User: The target is a LuxR-type helix-turn-helix domain protein from Aureimonas, possibly just one domain of it, and the binder is a nanobody.

Target sequence: MDAAPNDEQRVAFTRRKVEHRKTFETFQIDEGFARKLRAFGDRYQLTMAELRLVIVLQEGRGLKAAARRIGVGYETVRTQVKSVFIKTGTKRQADVVTLLASFSES

Starting nanobody: QVQLVESGGGSVQPGESLRLSCQASGRVFDILAMAWYRQAPGKQRELVARILNDGSTQYGDSAWGRFTISRDNTRNTVYLQMTSLNVEDTAVYYCNGAYPDPDDPFAIEDYWGRGTQVTVSS

Modelled complex:
Amino acid sequence: MDAAPNDEQRVAFTRRKVEHRKTFETFQIDEGFARKLRAFGDRYQLTMAELRLVIVLQEGRGLKAAARRIGVGYETVRTQVKSVFIKTGTKRQADVVTLLASFSES
Amino acid sequence: QVQLVESGGGSVQPGESLRLSCQASGRVFDILAMAWYRQAPGKQRELVARILNDGSTQYGDSAWGRFTISRDNTRNTVYLQMTSLNVEDTAVYYCNGAYPDPDDPFAIEDYWGRGTQVTVSS
Repeated sequence: MDAAPNDEQRVAFTRRKVEHRKTFETFQIDEGFARKLRAFGDRYQLTMAELRLVIVLQEGRGLKAAARRIGVGYETVRTQVKSVFIKTGTKRQADVVTLLASFSES
Repeated sequence: QVQLVESGGGSVQPGESLRLSCQASGRVFDILAMAWYRQAPGKQRELVARILNDGSTQYGDSAWGRFTISRDNTRNTVYLQMTSLNVEDTAVYYCNGAYPDPDDPFAIEDYWGRGTQVTVSS
């Protein structure tokens, strides 16, 4: 019988699950898309902040609108979006949207 | 002008190790990430490893825990430590640097080195 995760691992896992749930409720993400987004974020090692940005970018919003929707500064979004592009191997918003759209086919 | 210069390639036997280096010059304060890609004959170029400014790393499927990327910011140099090399690792290894696109606040642009050959054969 495998050993149960230690308390530190259980707390970190629970915290990330709570963060996912809060994000998906805020953006009204259905369960199918939520599973896709979790898998996408895990595959490309995105932070929760970066994953929230991906959600807003796939809606077709510009950077300033994305900043307002997320509640952070414009320069923060500029930095985060470049990190998303680098981590996903893309160069611009349209590439990320396309990559996310095709991701669920695995 | 951005330049990325690879070194450390060569011929080795299976099971041996190599350390690749890539030194960046030009726009060195703009670098967002540095990476190693490789391309074997007849195959598409693939990511081997990437290191971002915050020190976080990504590894391609081909690395399988055998390769380690690291960075020396004082020399603007990135390293790829390759261990347990096998014939499948034979390829040209390319350094890549990711930079802000000065004309598009939503975009990045990248630059490529000329590549360094790694050959693994008995």

Where is the site?

Model: It spans the target's helical residues Tyr44, Leu63, Tyr74, Arg78, Val81, Lys82 and Phe85 to Lys87, plus loop residues Gln45 and Gly89 to Arg92. Numbering is sequential along each chain, without an antibody scheme. All structures and binding effects here are predicted rather than measured.

User: In the nanobody, CDR2's Gln58 hydrogen-bonds to the backbone of target Tyr44 and Lys87, while CDR3's Ala107 grazes Lys82, Phe85 and Lys91. What do Gln58Asp and Ala107Trp do together?

Model: They greatly impair predicted binding, leaving no reliable pose. Aspartate may be unable to replace glutamine's hydrogen bonds, or tryptophan may crowd the interface.

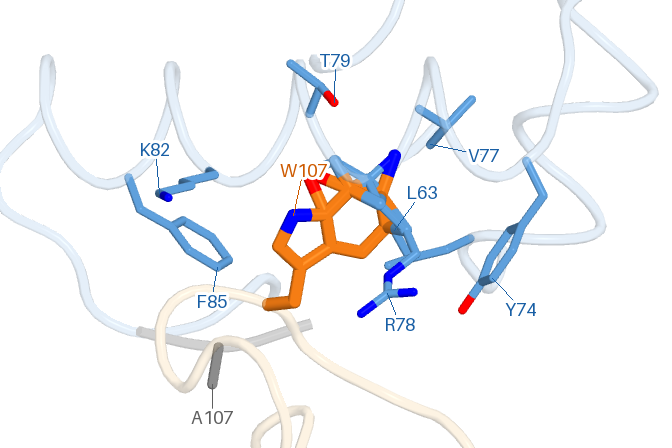
Ala107Trp near target Arg78, Lys82 and Phe85, with the old side chain gray, the new one orange and target residues blue. These views use one predicted model apiece and draw its polar contacts as dashes; some don't hold up in repeat predictions, and the text doesn't count them.

User: CDR1's Ala33 rests against target Ile86. What is expected of Ala33Ser?

Model: Binding is likely impaired, and the placement becomes uncertain. A hydroxyl probably suits isoleucine's hydrocarbon surface poorly.

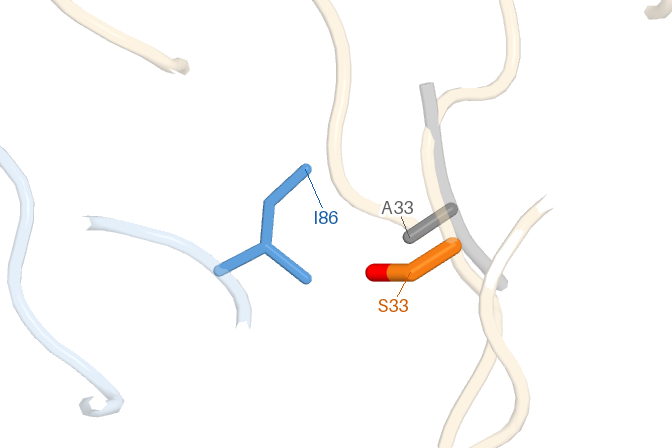
Ala33Ser beside target Ile86.

User: CDR2's Leu52 packs against target Ile86 and Lys87. Is Leu52Gly, with Ala107Gly at that lightly touching position, likely to hurt?

Model: Yes, it likely does, and no dependable pose emerges. Glycine at 52 presumably leaves a gap, though either substitution could contribute.

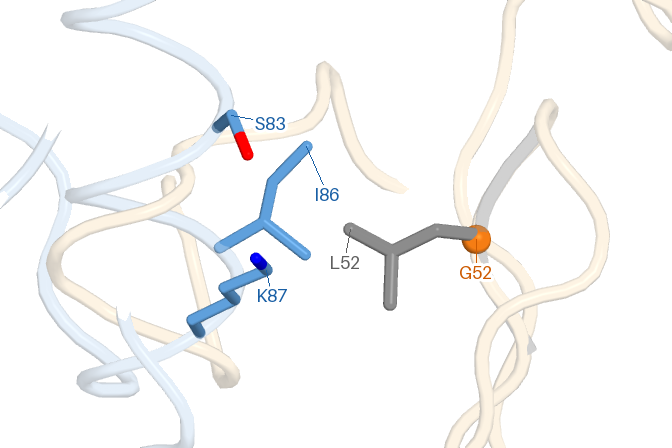
Leu52Gly near target Ile86 and Lys87, overlaid on the earlier pose.

User: Would Leu52Asp at the same contact be preferred, paired with Asp101Ala at a CDR3 position without steady target contact?

Model: No, the starting design is predicted to bind far better. The variant's pose is unresolved, but placing a charge against Ile86 is plausibly costly.

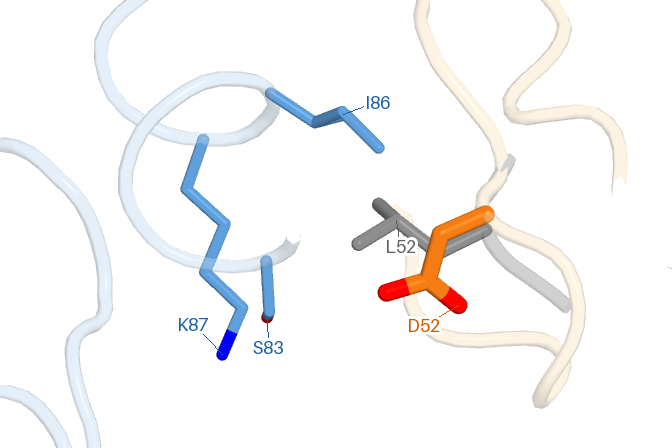
Leu52Asp near target Ile86 and Lys87, overlaid on the earlier pose.

User: Characterise Ala33Asp, again at the alanine touching target Ile86.

Model: Unfavourable: predicted binding suffers, with no clear placement. Together with serine, this suggests the spot tolerates polarity or added size poorly.

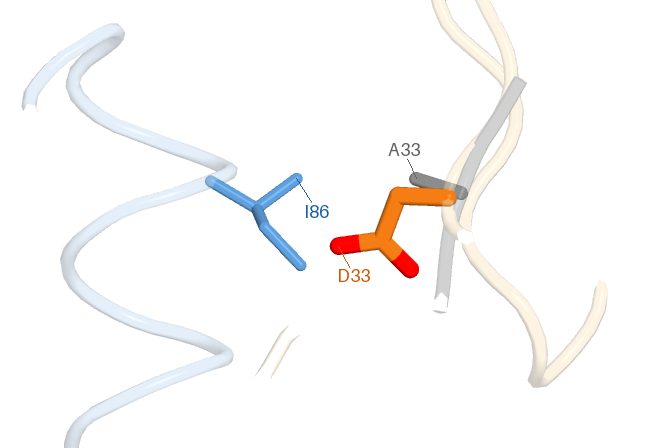
Ala33Asp beside target Ile86, overlaid on the earlier pose.

User: In CDR3, Pro100 brushes target Lys82 and Phe106 leans on Leu63. Explain what Pro100Ile with Phe106Trp does.

Model: The pair sharply weakens modelled binding and gives no trustworthy pose. Losing proline may loosen the loop, or the larger ring may fit badly.

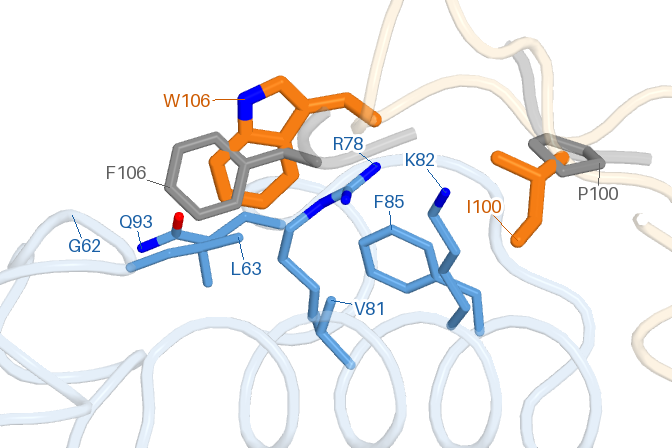
Pro100Ile and Phe106Trp near target Leu63, Arg78 and Lys82.

User: CDR2's Thr57 just reaches target Gln45, and Ala107 skims Lys82, Phe85 and Lys91. What is the outlook for Thr57Tyr with Ala107Asp?

Model: Binding is likely impaired, with the pose in doubt. Such faint original contacts don't explain why.

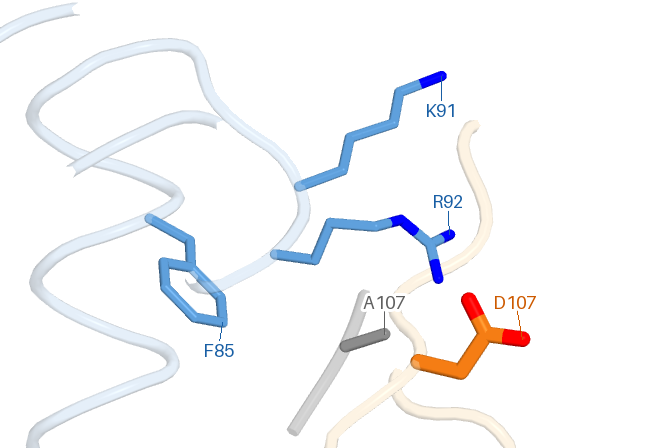
Ala107Asp near target Phe85, Lys91 and Arg92, overlaid on the earlier pose.

User: Does Leu52Gly alone, removing the side chain against target Ile86 and Lys87, hurt the interaction?

Model: Yes, the predicted loss is large, and no firm pose remains. This isolates position 52, whose packing appears important. The milder loss alongside Ala107Gly hints that glycine at 107 compensates somewhat.

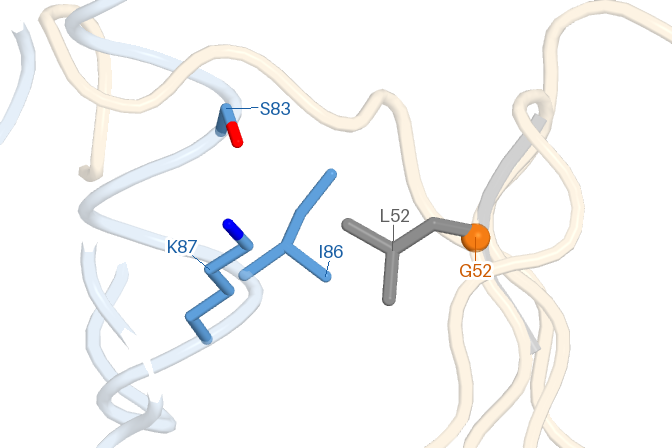
Leu52Gly near target Ser83, Ile86 and Lys87, overlaid on the earlier pose.

User: CDR3's Ile108 packs against target Lys82, Phe85 and Lys91, and shares a backbone hydrogen bond with Lys91. Would Ile108Trp be preferred, combined with Leu52Trp at the Ile86 contact?

Model: No, the starting design is expected to bind much better. The variant has no convincing placement, perhaps because one or both tryptophans are too bulky.

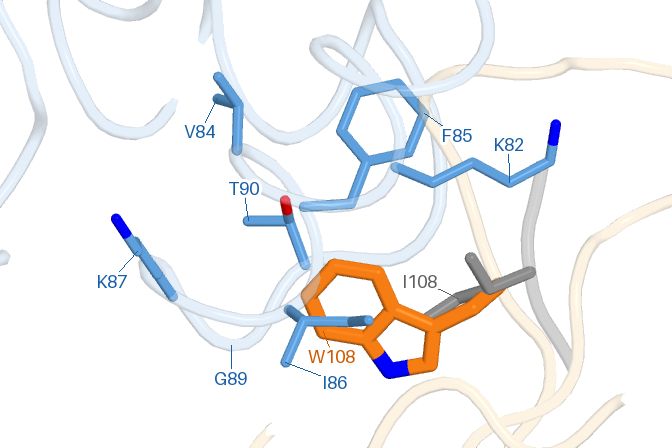
Ile108Trp near target Lys82, Phe85 and Ile86, overlaid on the earlier pose.

User: CDR1's Leu32 lies against target Lys82 and Ile86, while CDR3's Asp104 has no lasting contact. Characterise Leu32Thr with Asp104Asn.

Model: Strongly unfavourable in the prediction, with an uncertain pose. Shorter, more polar threonine may cover Ile86 less well, although Asp104Asn could also matter.

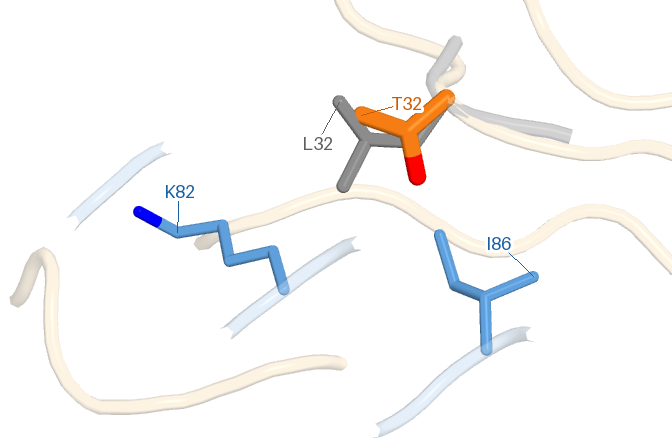
Leu32Thr near target Lys82 and Ile86, overlaid on the earlier pose.

User: What does Asp101Gly do, given that Asp101 makes no steady contact with the target?

Model: It impairs predicted binding and leaves the placement unclear. Contacts don't account for this; glycine may make CDR3 too flexible.

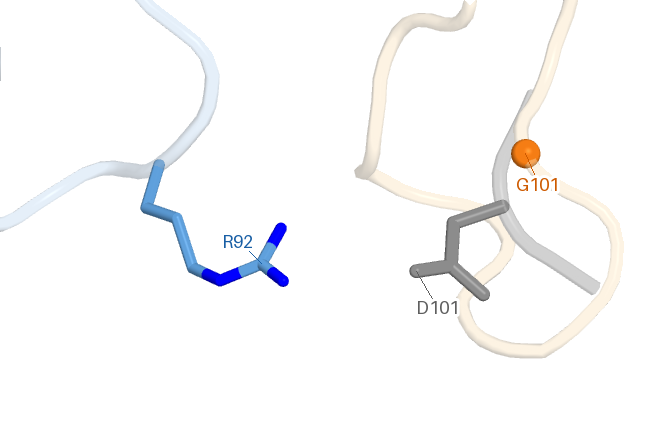
Asp101Gly with target Arg92.

User: What is expected of Leu52Lys with Pro100Met, replacing the packing on target Ile86 and Lys87 and the light touch on Lys82?

Model: Binding is likely much impaired, and no credible pose appears. Lysine may be repelled by Lys87, and the loop may miss proline's stiffness.

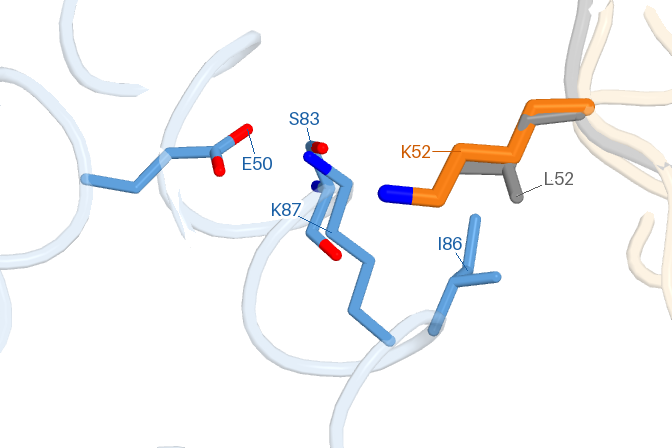
Leu52Lys near target Glu50, Ile86 and Lys87, overlaid on the earlier pose.

User: CDR3's Asp110 forms a salt bridge with target Lys91. Is Asp110Tyr likely to hurt?

Model: No, it should help greatly in the prediction, and this becomes the best design so far. Tyr110 hydrogen-bonds to the backbone of target Phe85 and Thr90 and packs against Gly89, Thr90 and Lys91. A ring covering the loop, anchored by its hydroxyl, apparently outweighs a salt bridge, which water often weakens at a surface.

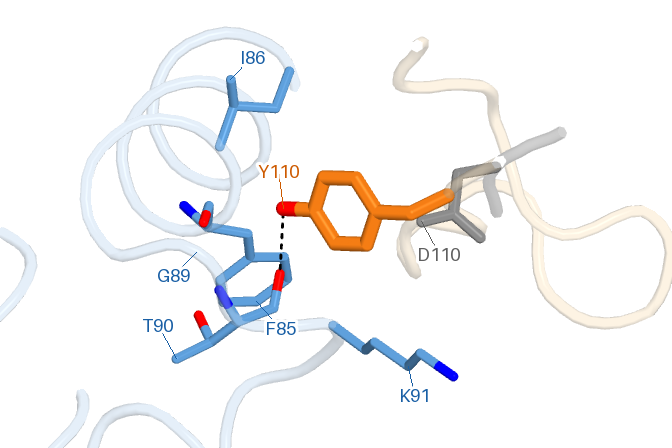
Asp110Tyr beside target Phe85, Gly89, Thr90 and Lys91.

User: With Tyr110 kept, Leu52 still lies against target Ile86 and Lys87, and Ala107 grazes Lys91 and Arg92. Would Leu52Phe with Ala107Gly be preferred?

Model: Yes, it is predicted to bind better, and both carry forward. Phe52 keeps leucine's partners, Gly107 brushes Phe85 and Lys91, and the nanobody's Gln58 stops packing against target Gln45. Phenylalanine may fill the space better without tryptophan's bulk, and glycine may ease the loop's fit, but neither is isolated here.

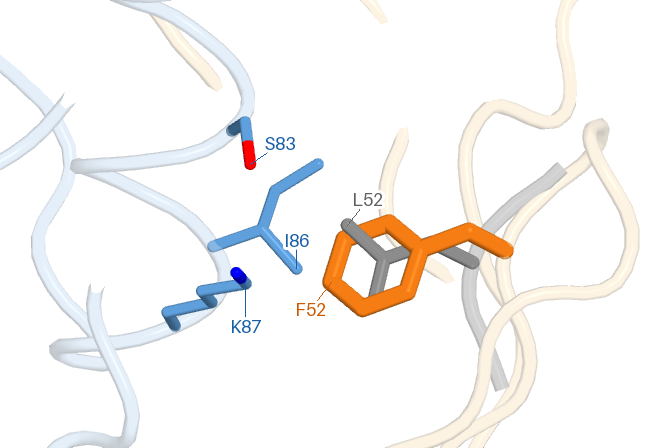
Leu52Phe beside target Ser83, Ile86 and Lys87.

User: Gln58 still bonds to the backbone of target Tyr44 and Lys87. Ile108 now packs against Lys82, Phe85 and Ile86, keeping its backbone bond to Lys91. Characterise Gln58Ser with Ile108His.

Model: Very unfavourable: predicted binding falls far below the best design so far, which stays unchanged. The pose is unreliable. Serine may be too short to reach, or histidine too polar for that patch.

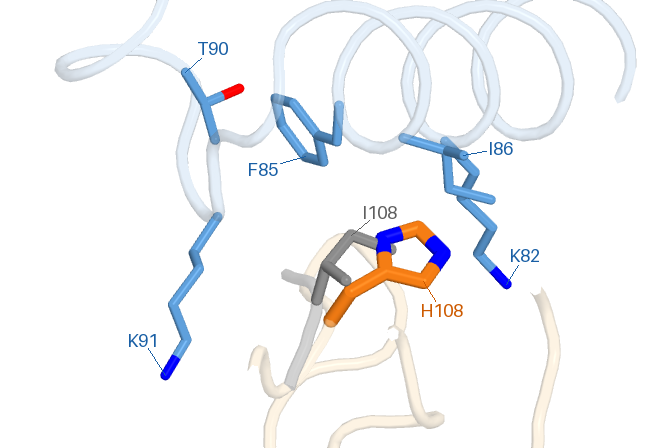
Ile108His near target Lys82, Phe85, Ile86 and Lys91.

User: CDR2's Tyr59 hydrogen-bonds through its backbone to target Gln45, and Phe106 now contacts Leu63, Tyr74, Arg78 and Val81. Explain what Tyr59Asn with Phe106Asp does.

Model: The pair enhances predicted binding, and both are kept. Asn59 retains the backbone bond. Asp106 gives up Tyr74 and Val81 but still touches Leu63 and forms a salt bridge with Arg78. That charge pairing may explain the gain, though this step cannot separate the substitutions.

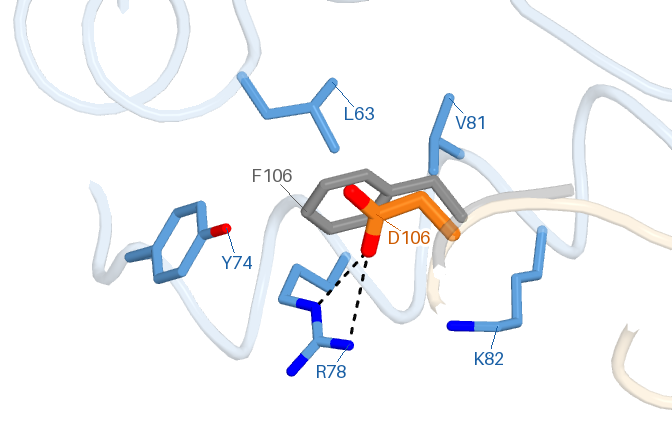
Phe106Asp near target Leu63, Tyr74, Arg78 and Val81.

User: Which design is best overall?

Model: The one combining Leu52Phe, Tyr59Asn, Phe106Asp, Ala107Gly and Asp110Tyr. It is predicted to bind far better than the start, with a confidently modelled interface.

Final nanobody: QVQLVESGGGSVQPGESLRLSCQASGRVFDILAMAWYRQAPGKQRELVARIFNDGSTQNGDSAWGRFTISRDNTRNTVYLQMTSLNVEDTAVYYCNGAYPDPDDPDGIEYYWGRGTQVTVSS

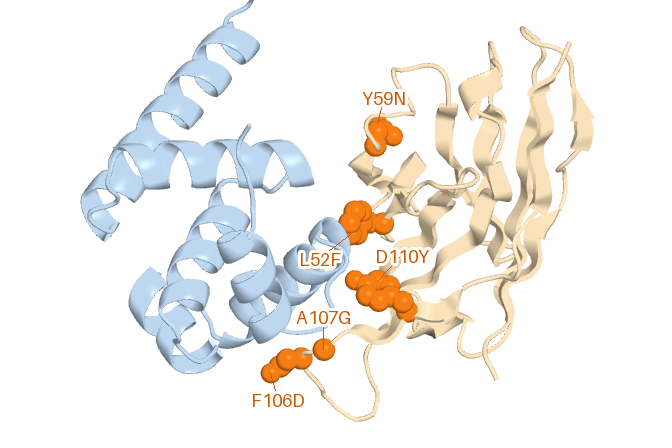
The final complex, with the target pale blue, the nanobody pale orange and changed side chains as orange spheres.

User: What does this target want from a binder?

Model: The predictions favour close, mostly nonpolar packing around target Ile86, supplied by the nanobody's Leu32, Ala33, Phe52, Ala98 and Ile108. Position 33 seems to need a small nonpolar side chain, and 52 a substantial hydrophobic one.

Around that centre, they favour hydrogen bonds to the target's backbone: Arg50 to Ile86, Gln58 to Tyr44 and Lys87, Ile108's backbone to Lys91, and Tyr110 to Phe85 and Thr90. Tyrosine at 110 is the clearest single gain. Aspartate at 106, facing target Arg78, and glycine at 107 also appear suitable, though each arrives with a second substitution.

They disfavour serine or aspartate at 33 and glycine at 52 or 101. On evidence from paired substitutions only, they also argue against charge at 52, added tryptophans, shortening Leu32 or Gln58, and replacing Pro100 or Ile108.